# Designing a minibinder against arsenate reductase

The target was arsenate reductase from Pseudomonadota.

Target sequence: MITIYGIKNCNSMKKAFDWLAANGIEYHFHDYKKSGIDVATLERWASEAGWKKLLNTQGLTWRGLEESEKQDIDAARAIALMVAKPSLIKRPVIEGGRQLLVGLDESAFAAALKD

Starting binder sequence: QNLSFKELARKFRESYLAQADRVESENDNLSEKEKDKKLEKFFEEFRKASSGNGEKADILIRVFKYLSSKGESHSKIFDILKNKGQEEVEKFLQ

Predicted complex (target, then binder):
Amino acid sequence: MITIYGIKNCNSMKKAFDWLAANGIEYHFHDYKKSGIDVATLERWASEAGWKKLLNTQGLTWRGLEESEKQDIDAARAIALMVAKPSLIKRPVIEGGRQLLVGLDESAFAAALKD
Amino acid sequence: QNLSFKELARKFRESYLAQADRVESENDNLSEKEKDKKLEKFFEEFRKASSGNGEKADILIRVFKYLSSKGESHSKIFDILKNKGQEEVEKFLQ
Repeated sequence: MITIYGIKNCNSMKKAFDWLAANGIEYHFHDYKKSGIDVATLERWASEAGWKKLLNTQGLTWRGLEESEKQDIDAARAIALMVAKPSLIKRPVIEGGRQLLVGLDESAFAAALKD
Repeated sequence: QNLSFKELARKFRESYLAQADRVESENDNLSEKEKDKKLEKFFEEFRKASSGNGEKADILIRVFKYLSSKGESHSKIFDILKNKGQEEVEKFLQ
């Protein structure tokens, strides 16, 4: 029922996996690098949480994009970028709790995933 | 293989993005200092991979570092390197 999305060997994912295990929460892992991510999934997340919450603009990947790729960006263009470059998707993303979780936030994890 | 300055600038950005993807797949919480170290490693690898275009690669790396030190965004720097010729780009080093 709980699905966690991200990139397997990432520091933030390690912490999320450890938290889920420590709290006895079973989960299915979706690895962006292994399976990609489709437009429909990102559209669903954007509808629920907003595309700005999903997009990682703090890294080298974002910094290396052309100015034209960043100017006047909207949901459709952000989703296209995230499909093409999964490093631009914030991680973890967790589905199946009380609400969609985006990013490593153990207080939010507890609120959404525990009784 | 001898590439035009514009062709090498395009490869420079493509290589940057490939390296950024590899680095950020492992760590999405790099500090600014750690990012700088990864960029220095990228510059060294790009220079090695660009044998035969060494002068042009050196110009690209040095101008990138100079403009970055002056607070220009990487996006803007890549636009400058893409859109200007070698002579114009070299003027930043004077």

Every structure and outcome described here was computed, and none was measured.

## Helix 1 of the binder

The first variant, Leu17Ala in helix 1, ranked far lower than the starting design. Leucine had rested against the target's Thr61 and Gly64, whereas alanine reached only Gly64. The binder's Tyr16 also lost its hold on target Leu60, suggesting that the larger side chain helped seat this part of the helix.

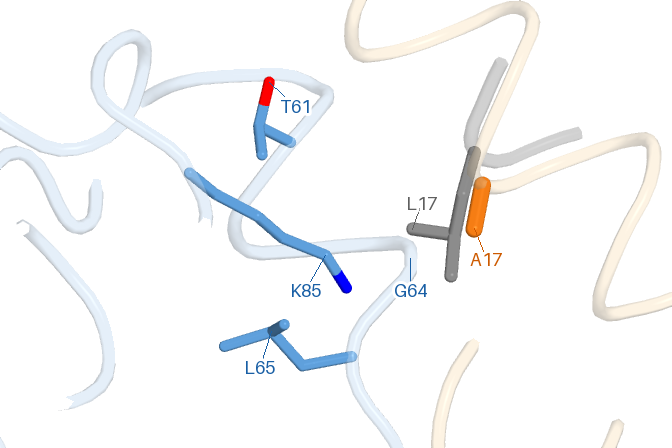
Leu17Ala beside target Thr61 and Gly64, with the old side chain gray, the new one orange and target residues blue. These views use one predicted model apiece and draw its polar contacts as dashes; the description keeps to bonds found in a majority of the models.

With Ala20Leu and Glu24Asp together in helix 1, computed binding went down sharply. Alanine had fitted against target Leu60 and Thr61, but leucine touched only Leu60, and the binder's Arg13 lost its hydrogen bond to target Gly64. Asp24 preserved the glutamate's hydrogen bonds, so suspicion fell on the added bulk at position 20, although the pair could not establish this.

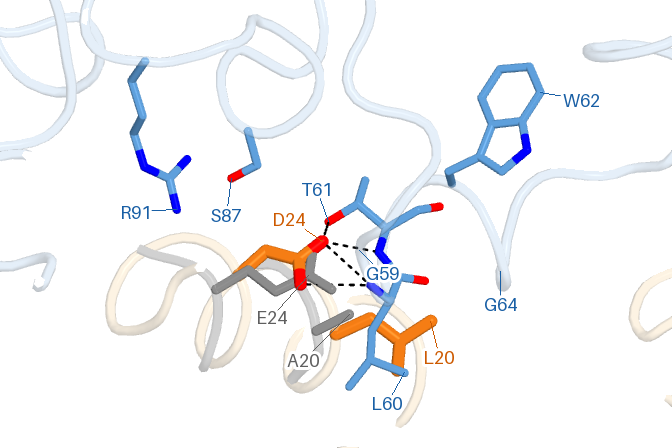
Ala20Leu and Glu24Asp near target Leu60, Thr61 and Arg91.

Ala20Asp with Ser25Ala, also in helix 1, underperformed badly in silico. No reliable binding arrangement emerged, so new contacts could not be read. Placing a carboxylate against target Leu60 may have been costly, as may removing the hydroxyl that had bonded to target Lys33.

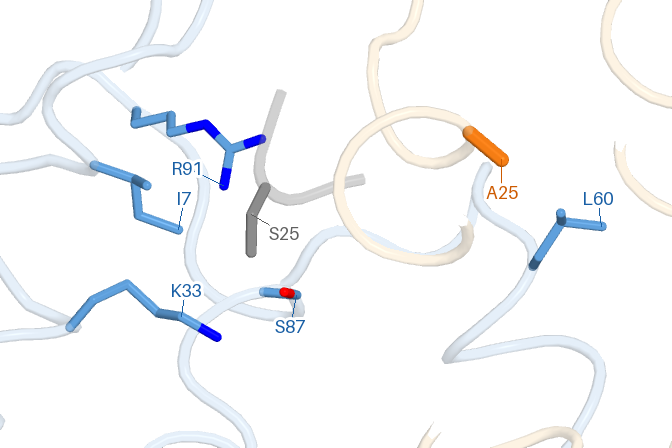
Ser25Ala laid onto the earlier design's pose, near target Ile7, Lys33 and Arg91.

## Helix 2 and the target's Leu60 and Arg63

Leu39Gln, in helix 2, ranked lower than the parent sequence, which was still the starting design. Leucine had made a nonpolar contact with target Leu60, while glutamine only grazed target Arg63. The binder's Tyr16 also stopped leaning on Leu60. The polar amide probably left that hydrophobic side chain less well covered.

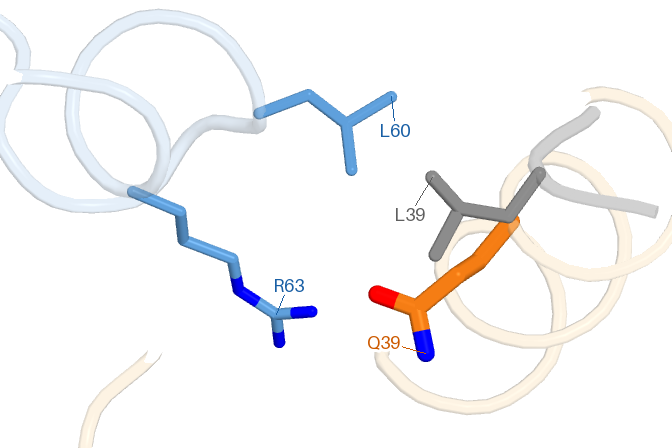
Leu39Gln near target Leu60 and Arg63.

The next variant combined Ala20Lys in helix 1 with Lys35Ile in helix 2, and computed binding fell steeply. Lys20 touched target Leu60 but not Thr61. Lys35 had hydrogen bonded to the backbone of target Gln58 and lain against Leu60, whereas isoleucine met Gly59 and Arg63 without that bond. The binder also shifted, and either mutation could have contributed.

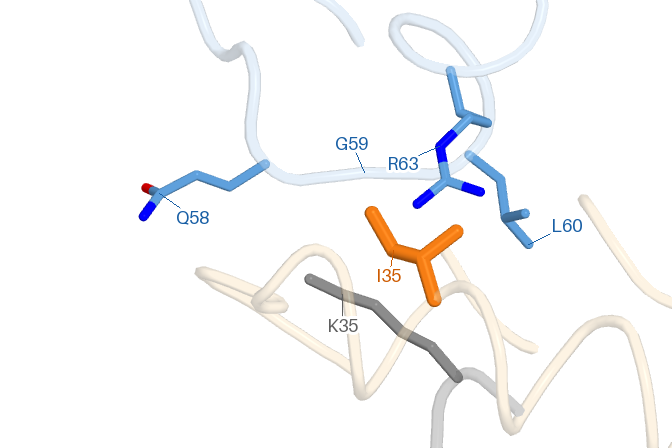
Lys35Ile beside target Gln58, Gly59, Leu60 and Arg63.

## Helices 4 and 1

Ser75Tyr, in helix 4, ranked far below the parent sequence. Serine had hydrogen bonded to target Lys70 and to the backbone at Arg63 and Leu65. Tyrosine kept only the main-chain link to Arg63 and laid its ring against target Glu66 and Glu67. A hydroxyl held close to the backbone apparently made bonds that one at the tip of a ring could not.

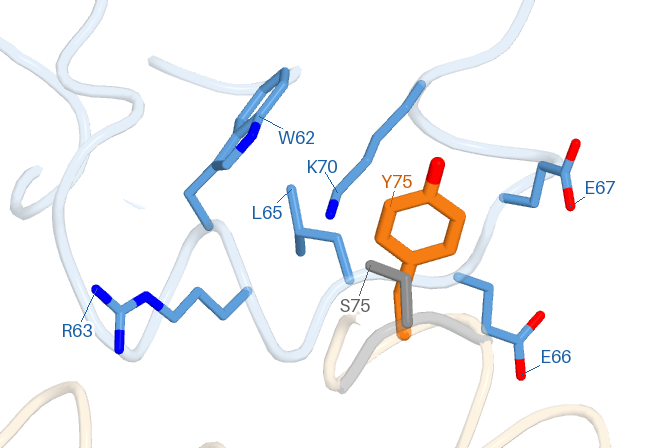
Ser75Tyr among target Arg63, Leu65, Glu66, Glu67 and Lys70.

When Glu24Ile and Glu26Phe were introduced at the end of helix 1, computed binding went down heavily, and the complex could not be modelled with confidence. Glu24 had hydrogen bonded to the backbone of target Leu60 and Thr61 and to the Thr61 hydroxyl, which an isoleucine side chain cannot do. Glu26 had bonded to target Asn11 only through its backbone. Position 24 was therefore the likelier cause, though it was not isolated.

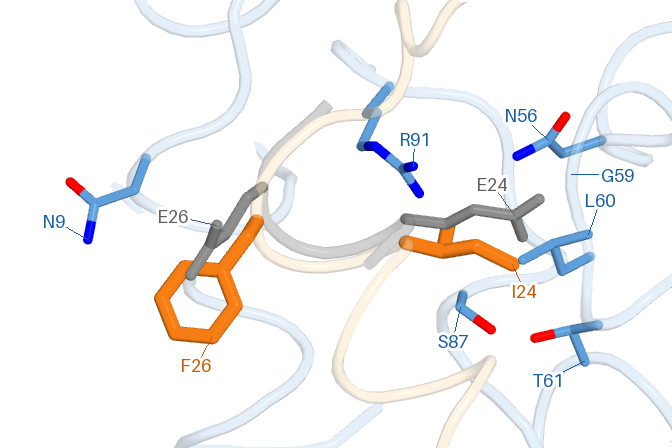
Glu24Ile and Glu26Phe with target Asn9, Leu60, Thr61 and Arg91.

Asp79Arg, in helix 4, underperformed the parent sequence in silico. Aspartate had sat near the like charge of target Glu67, and arginine formed a salt bridge with it. The contacts did not explain the decline, a reminder that pairing opposite charges does not guarantee a gain.

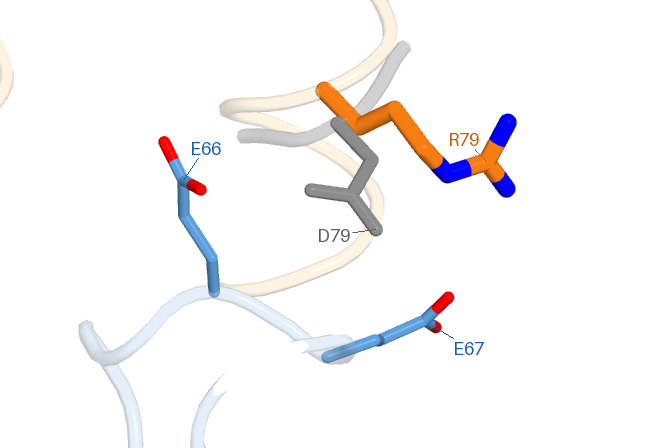
Asp79Arg beside target Glu66 and Glu67.

The helix 1 pair Leu17His and Ser25Ala ranked lower. Histidine retained the leucine's contacts with target Thr61 and Gly64, reached Leu65 and hydrogen bonded to the Gly64 backbone, while the binder's Arg13 lost its own bond there. Ala25 gave up the hydrogen bond to target Lys33 and merely brushed its surroundings. The cost could not be assigned to either mutation.

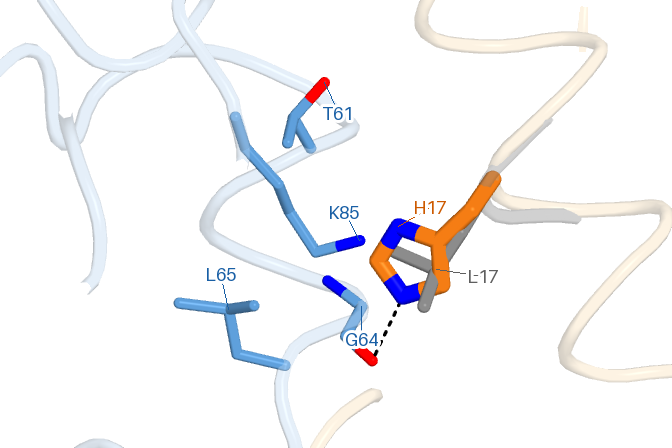
Leu17His near target Thr61, Gly64 and Leu65.

Ala20Leu alone, in helix 1, sent computed binding far down. Leucine touched target Leu60 and Thr61 as alanine had, but the binder moved, and its Arg13 and Tyr16 lost hydrogen bonds to the target backbone. The site seemed to lack room for more than a methyl group, consistent with the poor showing of every variant carrying leucine, aspartate or lysine there.

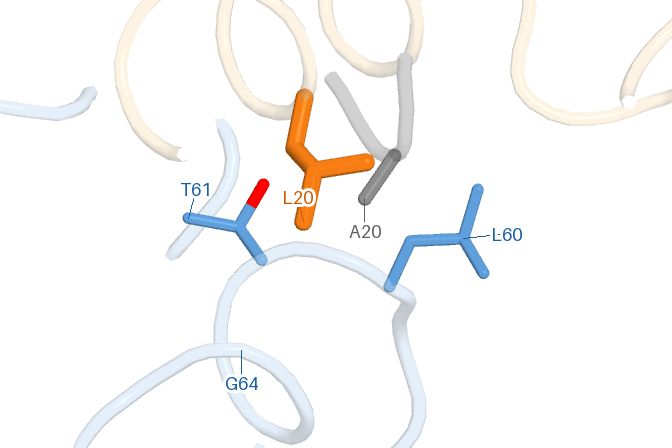
Ala20Leu against target Leu60, Thr61 and Gly64.

## The end of helix 1 and nearby helix 2

Glu26Lys, at the end of helix 1, outperformed the starting design in silico and became the parent sequence. Both residues made the same backbone hydrogen bond with target Asn11, so direct contacts did not account for the gain. A longer-range electrostatic effect was possible, since this region of the target includes Lys33 and Arg91, but those charges would seem to favor the glutamate.

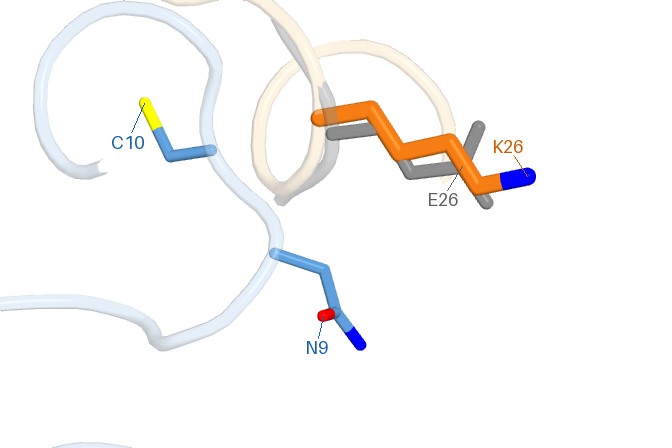
Glu26Lys near target Asn9 and Cys10.

On that background, Glu24Asp in helix 1 with Lys35Gln in helix 2 raised computed binding, and both mutations were carried forward. The shorter Asp24 kept the hydrogen bonds to target Leu60 and Thr61. Gln35 retained the bond to the target's Gln58 backbone and replaced a like-charge encounter with Arg63 by a hydrogen bond. The binder's Asp36 also gained a salt bridge to Arg63, and its Val23 met Leu60. Relief of repulsion was a plausible reason, but neither mutation was tested alone.

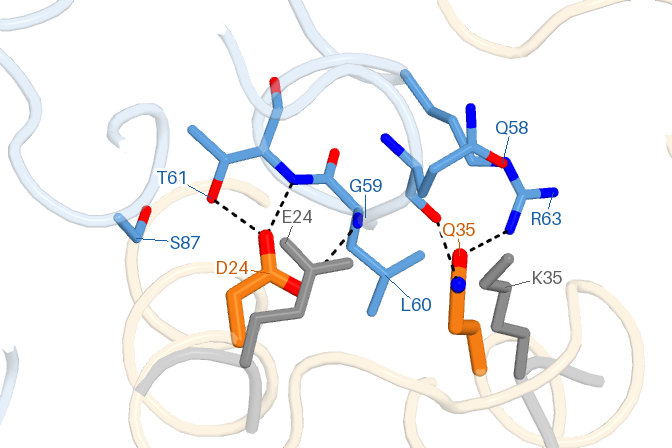
Glu24Asp and Lys35Gln with target Gln58, Leu60, Thr61 and Arg63.

Asp24Ser with Lys26Tyr, both in helix 1, ranked below this new parent sequence. Serine lost the contacts with target Gly59, Leu60 and Thr61, keeping only a backbone bond to Arg91. Tyrosine lay against target Asn9 but lacked the backbone bond to Asn11. Losing the carboxylate's network probably mattered, although the change at position 26 may have too.

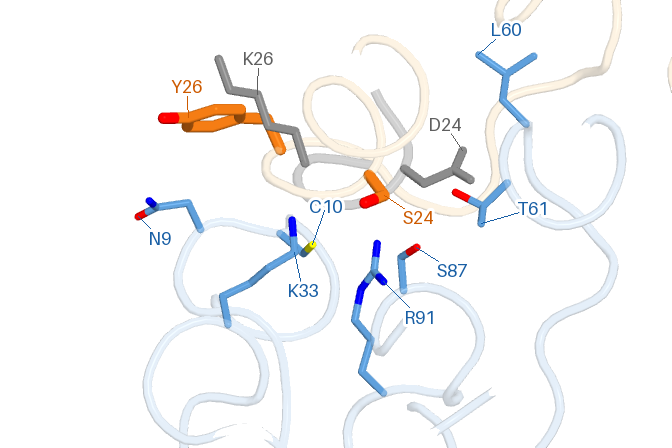
Asp24Ser and Lys26Tyr with target Asn9, Leu60, Thr61 and Arg91.

Lys26Leu, at the same helix end, left computed binding essentially unchanged, and lysine was retained. Leucine kept the backbone bond to target Asn11 and added contact with Asn9. A positive charge thus appeared unnecessary here, and the earlier gain may have come from removing glutamate.

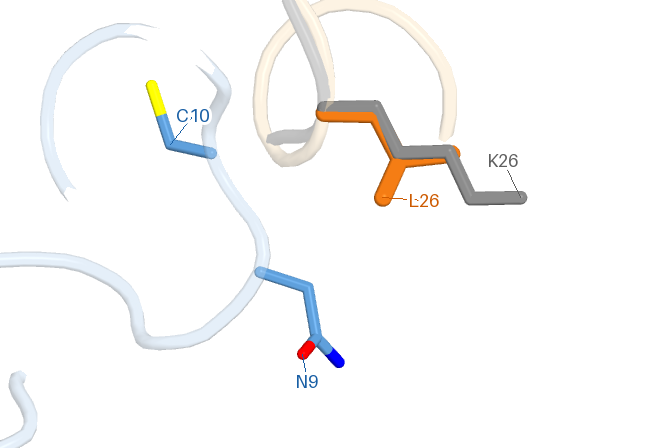
Lys26Leu beside target Asn9 and Cys10.

Pairing Asp24Glu in helix 1 with Gln35Met in helix 2 gave a variant that underperformed in silico. Glutamate made the same contacts as aspartate. Methionine lay against target Gly59, Leu60 and Arg63 but lacked the glutamine's hydrogen bonds, and the salt bridge from binder Asp36 to Arg63 disappeared. This suggested a role for the amide at position 35, without excluding an effect of side-chain length at 24.

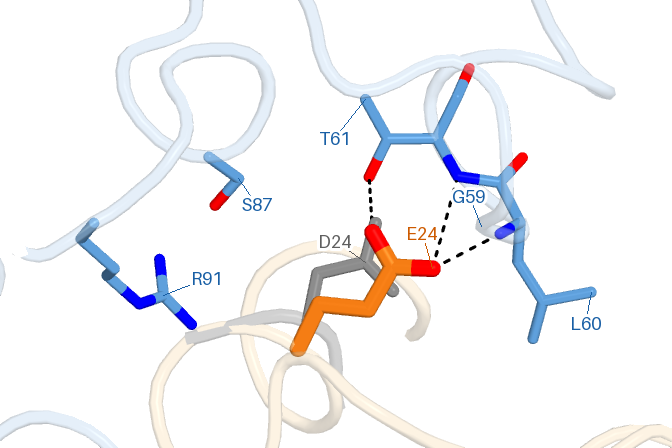
Asp24Glu near target Gly59, Leu60, Thr61 and Arg91.

## Helix 4 and the target's Glu66 and Glu67

Asp79Pro, in helix 4, ranked about level with the parent sequence and was not kept. Aspartate had touched target Glu67, whereas proline touched Glu66, and the binder's Arg13 lost its salt bridge to Glu66. Together with the arginine variant, this suggested that charge pairing at position 79 offered little.

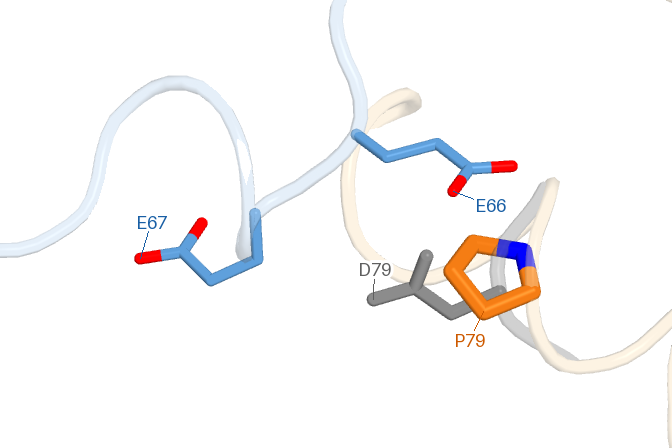
Asp79Pro beside target Glu66 and Glu67.

## The interface as a whole

The best design carried Glu24Asp, Glu26Lys and Lys35Gln. It ranked far higher than the starting design, and its interface was predicted with confidence.

Final binder sequence: QNLSFKELARKFRESYLAQADRVDSKNDNLSEKEQDKKLEKFFEEFRKASSGNGEKADILIRVFKYLSSKGESHSKIFDILKNKGQEEVEKFLQ

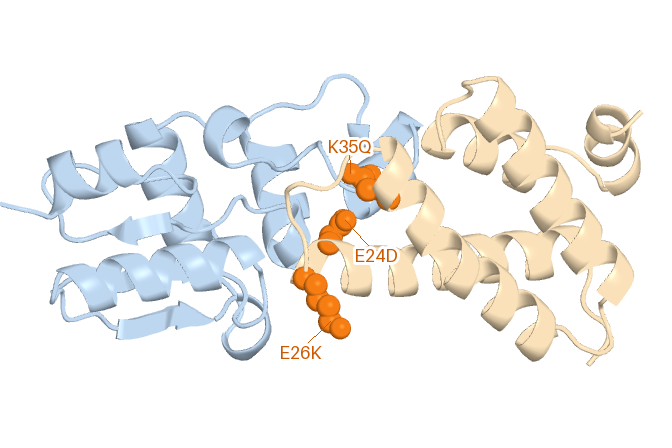
The whole final complex, with the target pale blue, the binder pale orange and side chains that differ from the start as orange spheres.

The predictions favored a binder fitted closely around the target's stretch from Gln58 to Glu66. On the nonpolar side, this meant alanine at binder position 20 and leucine at 17 and 39, with Tyr16 and Val23 helping to cover target Leu60. Binder Arg13 and Lys82 supplied salt bridges to target Glu66, and Asp28 one to Arg91, although these positions were never varied.

Among the polar positions, the predictions favored a carboxylate at 24 for the target's Leu60 and Thr61 backbone, serine at 75, and a neutral hydrogen-bonding side chain at 35 beside target Arg63. The evidence for 24 and 35 came only from paired mutations. Position 26 bonded through its backbone and did equally well with lysine or leucine.

The changes the predictions argued against were bulk at 20 or 75, alanine at 17, a polar amide at 39, glutamate at 26 and arginine at 79. Overall, they favored keeping the close fit and the hydrogen bonds to the target's backbone over adding size or an extra salt bridge.